The target is a bacterial DUF374 domain-containing protein.

Target sequence: MAPILGLDWGKKLTLFGIQKFIFFTGVTAKISLAGKEIIDELIEQRQPFIICAWHHDIYFTAWLLKNMNLTALISSSKDGEYINQILSVFGFRAVRGSSTRGGVGAMKQLVRCLKDGQSVAITPDGPQGPIHKVQEGVVALAKMTGVPIIPWRYEGSSCWHLNSWDSHKIPKPFTNIRSVFGQPVYIPKSTSSSEFGKYCQQLEMLMNDLIPEFKQQS

Starting nanobody binder, numbered sequentially rather than by an antibody scheme: EVQLVESGGGLVQPGGSLRLSCAASGSDFSKYVKAWYRQAPGKGRELVAGIDFDGLTSYADSVKGRFTISRDNAKNTLYLQMNSLRPEDTAVYYCAFIVPPEDSVTGERYWGQGTLVTVSS

In silico complex, binder last:
């Protein structure tokens, strides 16, 4: 047994460290928000929404979307429990589910959340990618509930990128951040499953174009 | 309210050293994230170094290994030790204190008046 790194308190220090670093980066970042009025109007009308964010951006989503009463889908694994503990500090709720069970139970839970008036956050290209390719689940969810999809992205002037399938983005402390919410996308209830591909492609274009000219000097 | 006064700037030759100080008045010195920024003529204000509540530090790549941020909570003073100075370090240096936001994503920043550092051969 590793004396220090193999103990449960070592894992607690790692989680605490990640939370502290997200907090440090968030406090020190200079953040510009565009399109927030779209969200504010929906909240004033007590209308739920589906935030659609790339898997690449999840790390700093904890700070940028904090305290918006969002529910995220989180694996029921031990790693998922650590992620849940991190996100709860930033005001997220969780739907716990297993990707190994095909995701049907998770979809039903998300439908229930949205029908109960709870907004959700979804990564349409996760958990396995490919990067920036919208999977049909988000379209199906929006169709079934009538709840709009809100495309959302951010970019930082100074970020680390992990060596992973999604090139996971980690903003550096003191970076400049531009966060952009897009116009709501509604999926008609009458939409057939054969049409889902069209909406997936539309959503991909909307997401990619949100920050098409973001150019930042470090 | 927090009031910040920088000192220690001046003219120095390349390779030299300076130590900047930022004296803070007001309450809760230990509760702020603290930073040094600089602004060269014709350029925007950029981060130099920062330090959080627990002593976690962050440095701009251009100063890493040459500059050291530190604090003395008992004296309500933030420091920047600048070694191996280069002409491109010439700028007005500002002390900044950042208040963590409660309901927004961007904290409030308090600034000092700045102190000029000139590195010239």

All structures and binding effects here are computed, not measured, and may be mistaken.

## Round 1

Binder Ala35 (CDR1) rests on target Phe174, Asp54 (CDR2) forms a salt bridge with target Lys20, and Val105 (CDR3) packs against target Ile31, Leu33 and Leu64. Should A35M, D54M and V105E together bind worse than the starting design?

Yes, binding is predicted to be worse, and no reliable pose emerges. Removing a salt bridge and putting charge among hydrophobic side chains are both plausible costs.

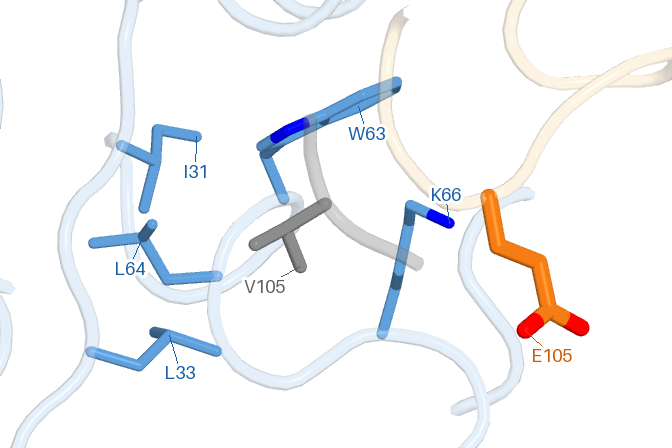
V105E on the earlier pose, near target Ile31, Leu33 and Leu64, with the old side chain gray, the new orange and the target blue. Dashes in these pictures mark polar contacts in a single prediction; the description keeps to bonds found in a majority of the models.

## Round 2

Binder Leu56 in CDR2 lies against Phe21 and Phe24 on a target helix. Would L56V make a stronger or weaker binder?

Much weaker, by prediction, with no dependable placement. Valine is shorter and branches closer to the backbone, so it probably cannot reach the rings as leucine does.

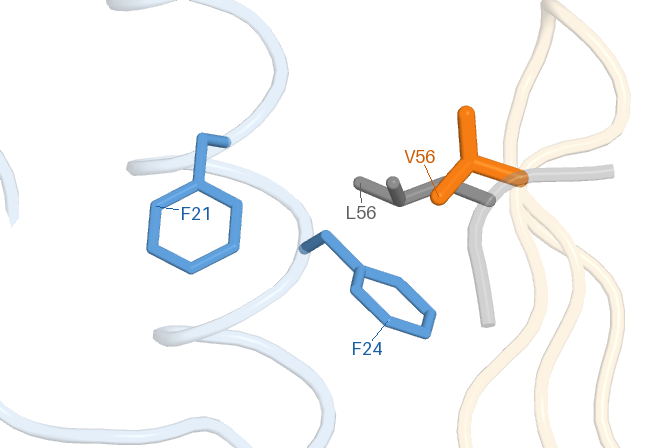
L56V with target Phe21 and Phe24.

## Round 3

Binder Phe53 (CDR2) grazes target Phe23, Val105 occupies its hydrophobic patch, and Arg109 (CDR3) hydrogen-bonds to the backbone of target Thr28 and Ala29. Is the F53H, V105I, R109I variant a weaker or stronger partner?

Far weaker, the prediction suggests, and its pose is uncertain. Isoleucine's side chain cannot replace arginine's hydrogen bonds, though the other substitutions may also contribute.

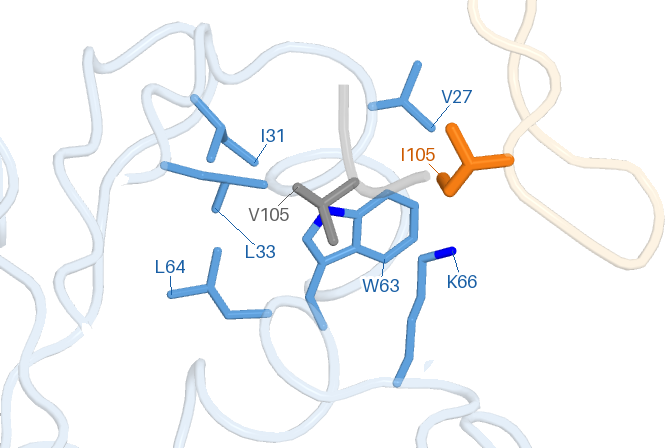
V105I on the earlier pose, near target Ile31, Leu33 and Leu64.

## Round 4

V105T and R109Y alter the same hydrophobic contact and backbone hydrogen bonds in CDR3. What is the consequence for binding?

Predicted binding is greatly reduced, without a trustworthy pose. Changing both CDR3 anchors at once may be too much for this interface, so the starting design remains the current lead.

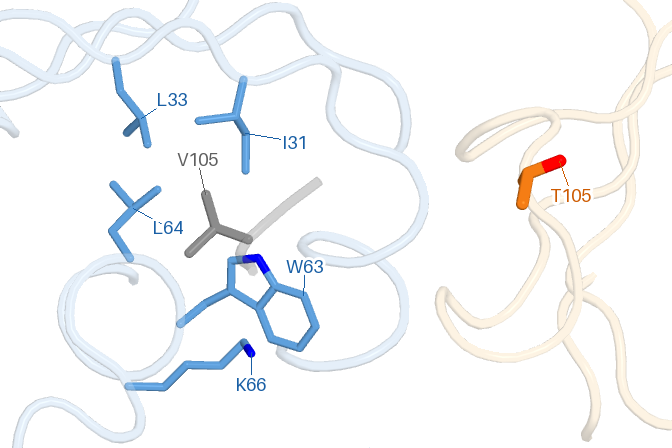
V105T on the earlier pose, near target Ile31, Leu33 and Leu64.

## Round 5

Binder Ser58 in CDR2 touches target Phe24 and Phe174, while Val105 packs on target Ile31, Leu33 and Leu64. Should S58H with V105T bind worse than the current lead?

No, it is expected to bind better, and both substitutions carry forward. His58 keeps serine's partners and adds target Pro173, while Thr105 only brushes target Ile31. Binder Thr106 gains a backbone-to-backbone hydrogen bond with target Ile31, but the Asp54 salt bridge goes. Histidine's ring may fill the space between target helix and loop better, although its effect is not isolated.

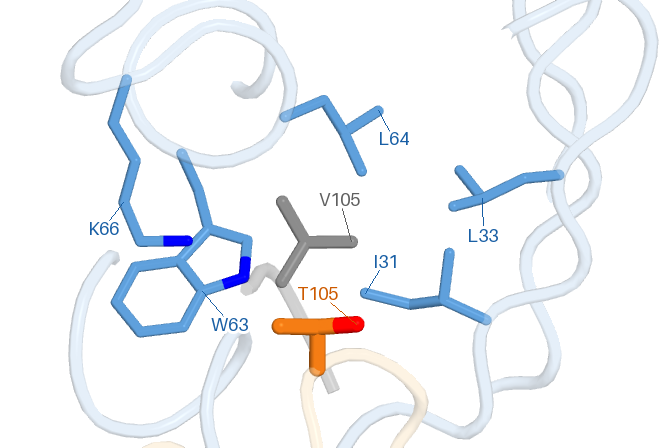
V105T with target Ile31, Leu33 and Leu64.

## Round 6

Binder Leu56 now packs on target Phe24, and Arg109 bonds to the backbone of target Thr28 and lies along Lys30. Would L56S with R109G strengthen or weaken binding?

The model has it weakening sharply, with no convincing pose. Both substitutions strip away contacting side chains, and the loss at position 56 echoes round 2.

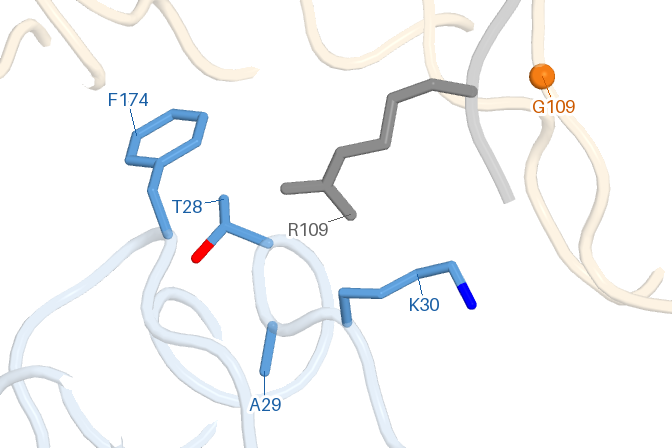
R109G on the earlier pose, near target Thr28, Ala29 and Lys30.

## Round 7

Binder Glu108 in CDR3 forms a salt bridge with target Lys30. Is the E108V variant a weaker or stronger partner?

Stronger, it appears from the prediction, and it becomes the current lead. Val108 makes no lasting target contact. Elsewhere, binder Val33 moves from target Phe174 to Phe24 and Val27, and framework Tyr37 meets target Phe174, while Thr106 loses its recent backbone bond. The benefit seems indirect: valine may reshape CDR3 and let the binder settle differently.

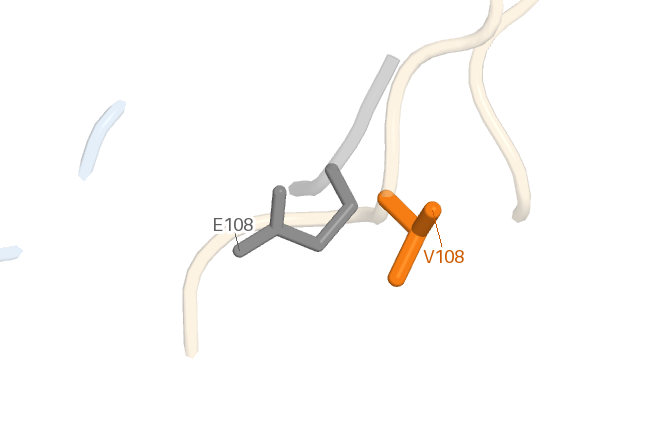
E108V, with the old binder laid onto the new pose and no target residue close enough to draw.

## Round 8

Binder Ser104 in CDR3 hydrogen-bonds to the backbone of target Trp63 and Leu64 and packs on Leu64. What does S104T do to binding?

Predicted binding is essentially unaltered, and serine stays. Thr104 packs on target Leu64 and Lys66 without those hydrogen bonds, so added packing may offset the lost polar contacts.

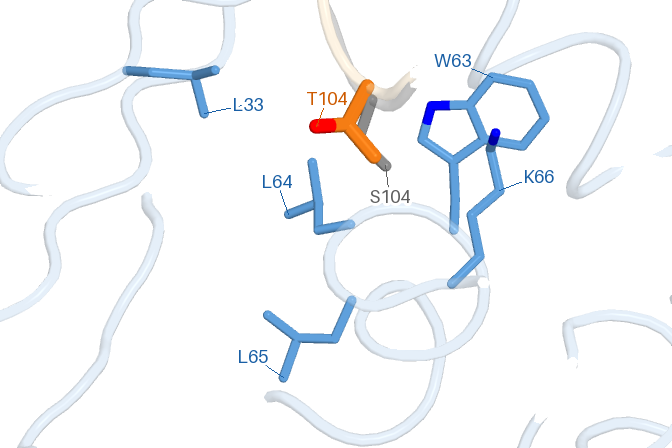
S104T with target Trp63, Leu64 and Lys66.

## Round 9

Binder Phe53 has no persistent target contact in the current lead. Should F53P bind worse?

No, it is predicted to bind about the same and is not kept. Pro53 also stays clear of the target, suggesting that the ring contributes little here.

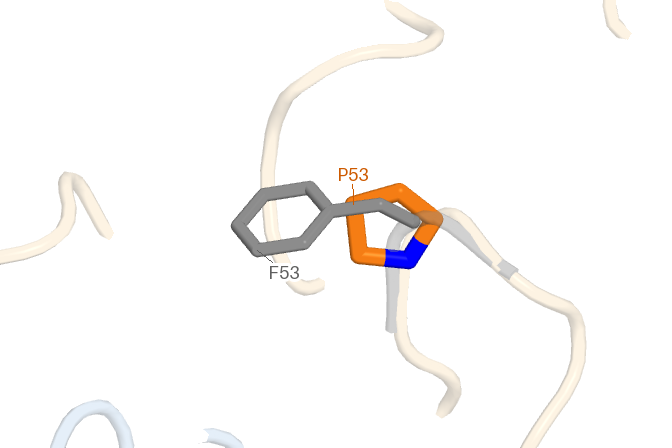
F53P, with no target residue close enough to draw.

## Round 10

Binder Asp52 (CDR2) touches target Phe24, while Thr106 (CDR3) packs on target Lys30 and bonds to the backbone of Ile31. Would D52S with T106G make a stronger or weaker binder?

Weaker, as modelled. Ser52 keeps its contact, but Gly106 only skims target Val27 and Ala29, and binder Glu102 and Asp103 lose their hydrogen bonds to target Lys66. Glycine probably loosens CDR3's hold on the target strand.

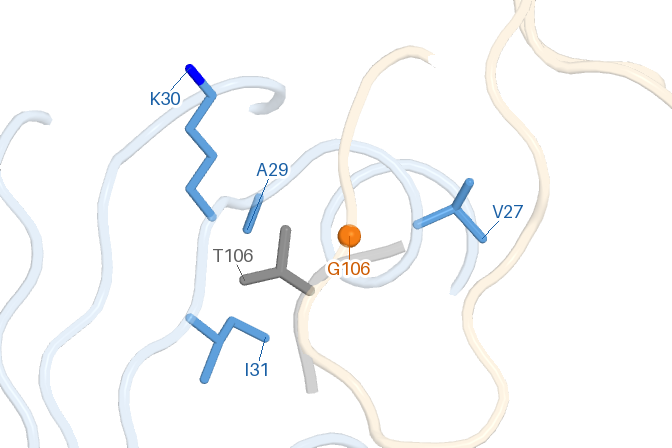
T106G with target Val27, Ala29, Lys30 and Ile31.

## Round 11

Binder Gly50 (CDR2) lightly touches target Phe24 and Phe174, Asp52 packs on Phe24, and Asp103 (CDR3) has a backbone hydrogen bond with target Lys66. Is the G50A, D52L, D103E variant a weaker or stronger partner?

Much weaker in the prediction, with no settled pose. Extra bulk at positions 50 and 52 could crowd target Phe24, though no substitution is isolated.

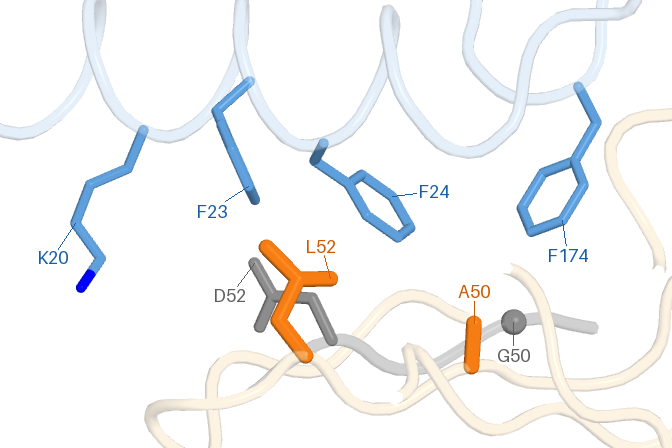
G50A and D52L with target Phe24 and Phe174.

## Round 12

Binder Asp103 has its backbone bond with target Lys66, and Arg109 contacts target Thr28 and Lys30. What follows from D103G with R109Y?

Binding is predicted to fall. Both new residues preserve those contacts, yet binder Tyr37 leaves target Phe174, Ile98 leaves target Thr28, and Glu102 loses its bond to target Lys66. A more flexible CDR3 could be responsible.

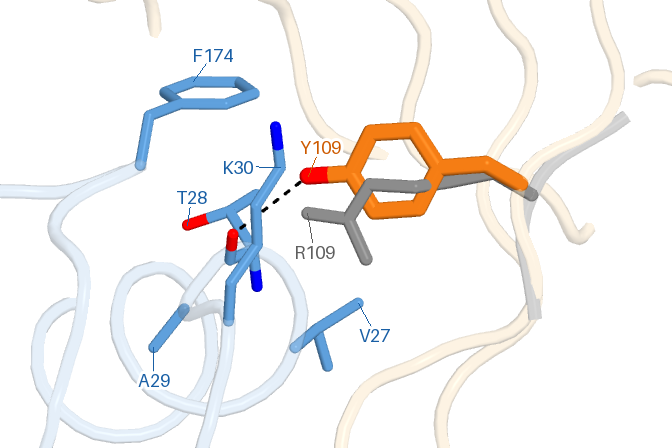
R109Y with target Thr28, Lys30 and Phe174.

## Round 13

Binder Asp52 touches target Phe24, Pro100 (CDR3) rests on target Val27, and Arg109 holds target Thr28 and Lys30. Should D52S, P100L and R109Y together bind worse than the current lead?

No, better binding is predicted, and all three carry forward. Ser52 and Tyr109 retain the old contacts, while Leu100 spans target Val27 and Trp63, taking over from binder Pro101. Binder Tyr37 gains a hydrogen bond to target Lys30. Since D52S and R109Y each appeared in weaker variants, leucine's hydrophobic reach is a tempting explanation, but it was never tested alone.

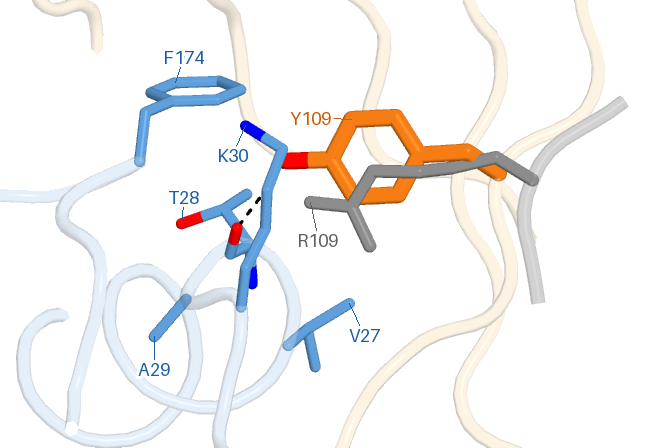
R109Y with target Val27, Thr28 and Lys30.

## Round 14

Binder Gly50 sits just against target Phe24 and Phe174, and Tyr109 bonds to the backbone of target Thr28 while packing on Lys30. Would G50A with Y109W be stronger or weaker?

Far weaker, according to the model, which finds no reliable pose. Tryptophan lacks tyrosine's hydroxyl and needs more room, and alanine may crowd the target rings, as suspected in round 11.

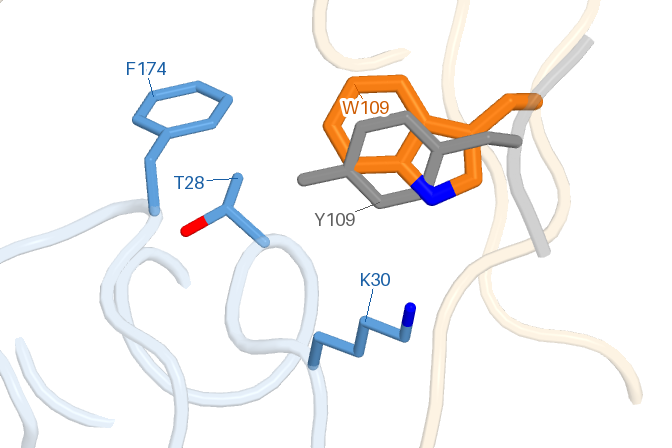
Y109W with target Thr28, Lys30 and Phe174.

## Round 15

Binder Ser104 has a backbone hydrogen bond with target Lys66, while Thr106 bonds to the backbone of target Ala29 and Ile31 and packs on Ile31. Is the S104D, T106L variant a weaker or stronger partner?

Weaker, the prediction indicates. Asp104 gains a salt bridge with target Lys66, but Leu106 keeps only the packing. Binder Tyr37 loses target Lys30 and Phe174, and Thr105 loses its bond to target Trp63. Together with round 10, this suggests that the Thr106 hydroxyl helps position the loop.

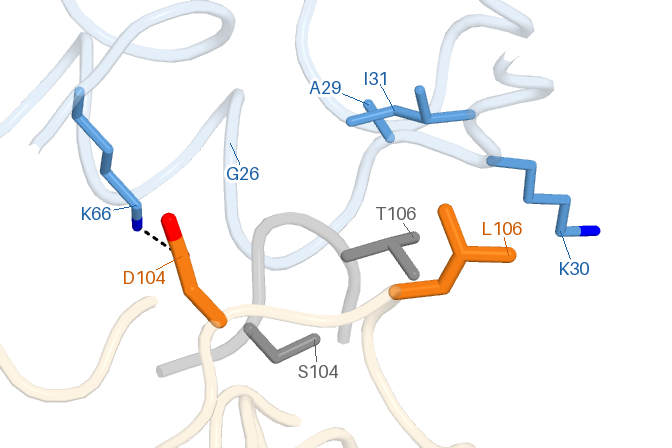
T106L and S104D with target Ala29, Ile31 and Lys66.

## Round 16

Binder Gly50 makes only glancing contact with target Phe24 and Phe174. What is the binding consequence of G50P?

Predicted binding drops steeply, and no credible pose remains. Proline adds bulk and removes a backbone hydrogen-bond donor, so it may crowd the rings or distort the binder's strand.

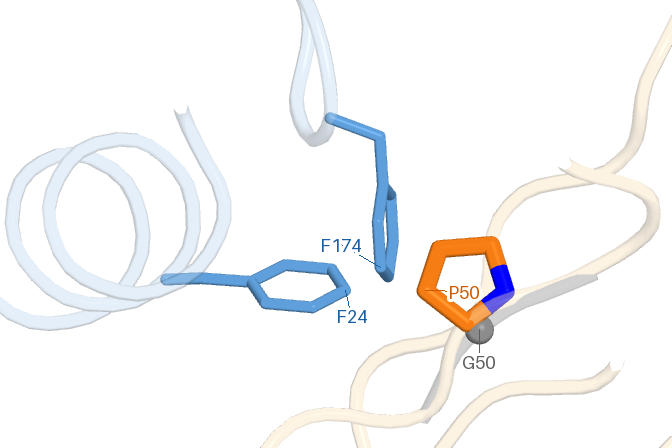
G50P on the earlier pose, near target Phe24 and Phe174.

## The resulting design

The best design comes from round 13 and carries D52S, S58H, P100L, V105T, E108V and R109Y. It is predicted to bind far better than the start, with a confidently modelled interface.

Its sequence: EVQLVESGGGLVQPGGSLRLSCAASGSDFSKYVKAWYRQAPGKGRELVAGISFDGLTHYADSVKGRFTISRDNAKNTLYLQMNSLRPEDTAVYYCAFIVLPEDSTTGVYYWGQGTLVTVSS

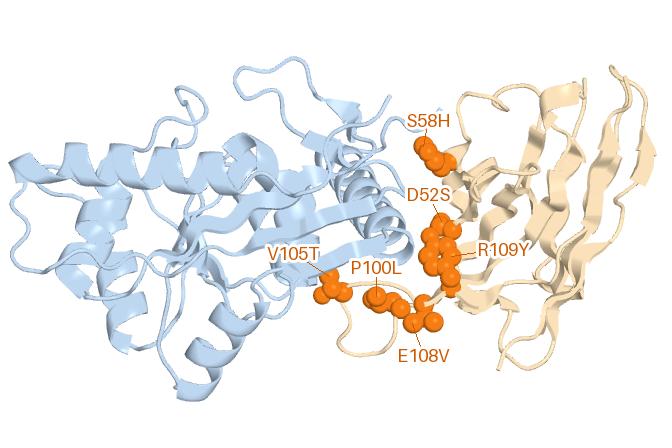
The final complex, with the target pale blue, the binder pale orange and side chains that differ from the start as orange spheres.

## What this target wants

The predictions favor hydrophobic cover for the target helix bearing Phe21, Phe24 and Val27, supplied by binder Val33, Leu56, Ile98 and Leu100, with Leu100 also reaching target Trp63. Binder Ala35, Tyr37 and Leu47 meet target Phe174, while His58 links target Phe24 with Trp160, Lys172 and Pro173.

Along target residues 28 to 31, they favor side chains that hydrogen-bond to backbone: threonine at binder position 106, and tyrosine or arginine at 109. Binder Ser104 and Thr105 add backbone bonds with target Lys66 and Trp63.

Salt bridges seem less decisive. Binder Asp54 pairs with target Lys20 in the final model, but giving up the Glu108 bridge improved predicted binding, and gaining one at 104 did not rescue its variant.

The predictions argue against shortening binder Leu56 or replacing Gly50, and more tentatively against removing the hydroxyl at 106 or putting glycine into CDR3, since those substitutions always came with others.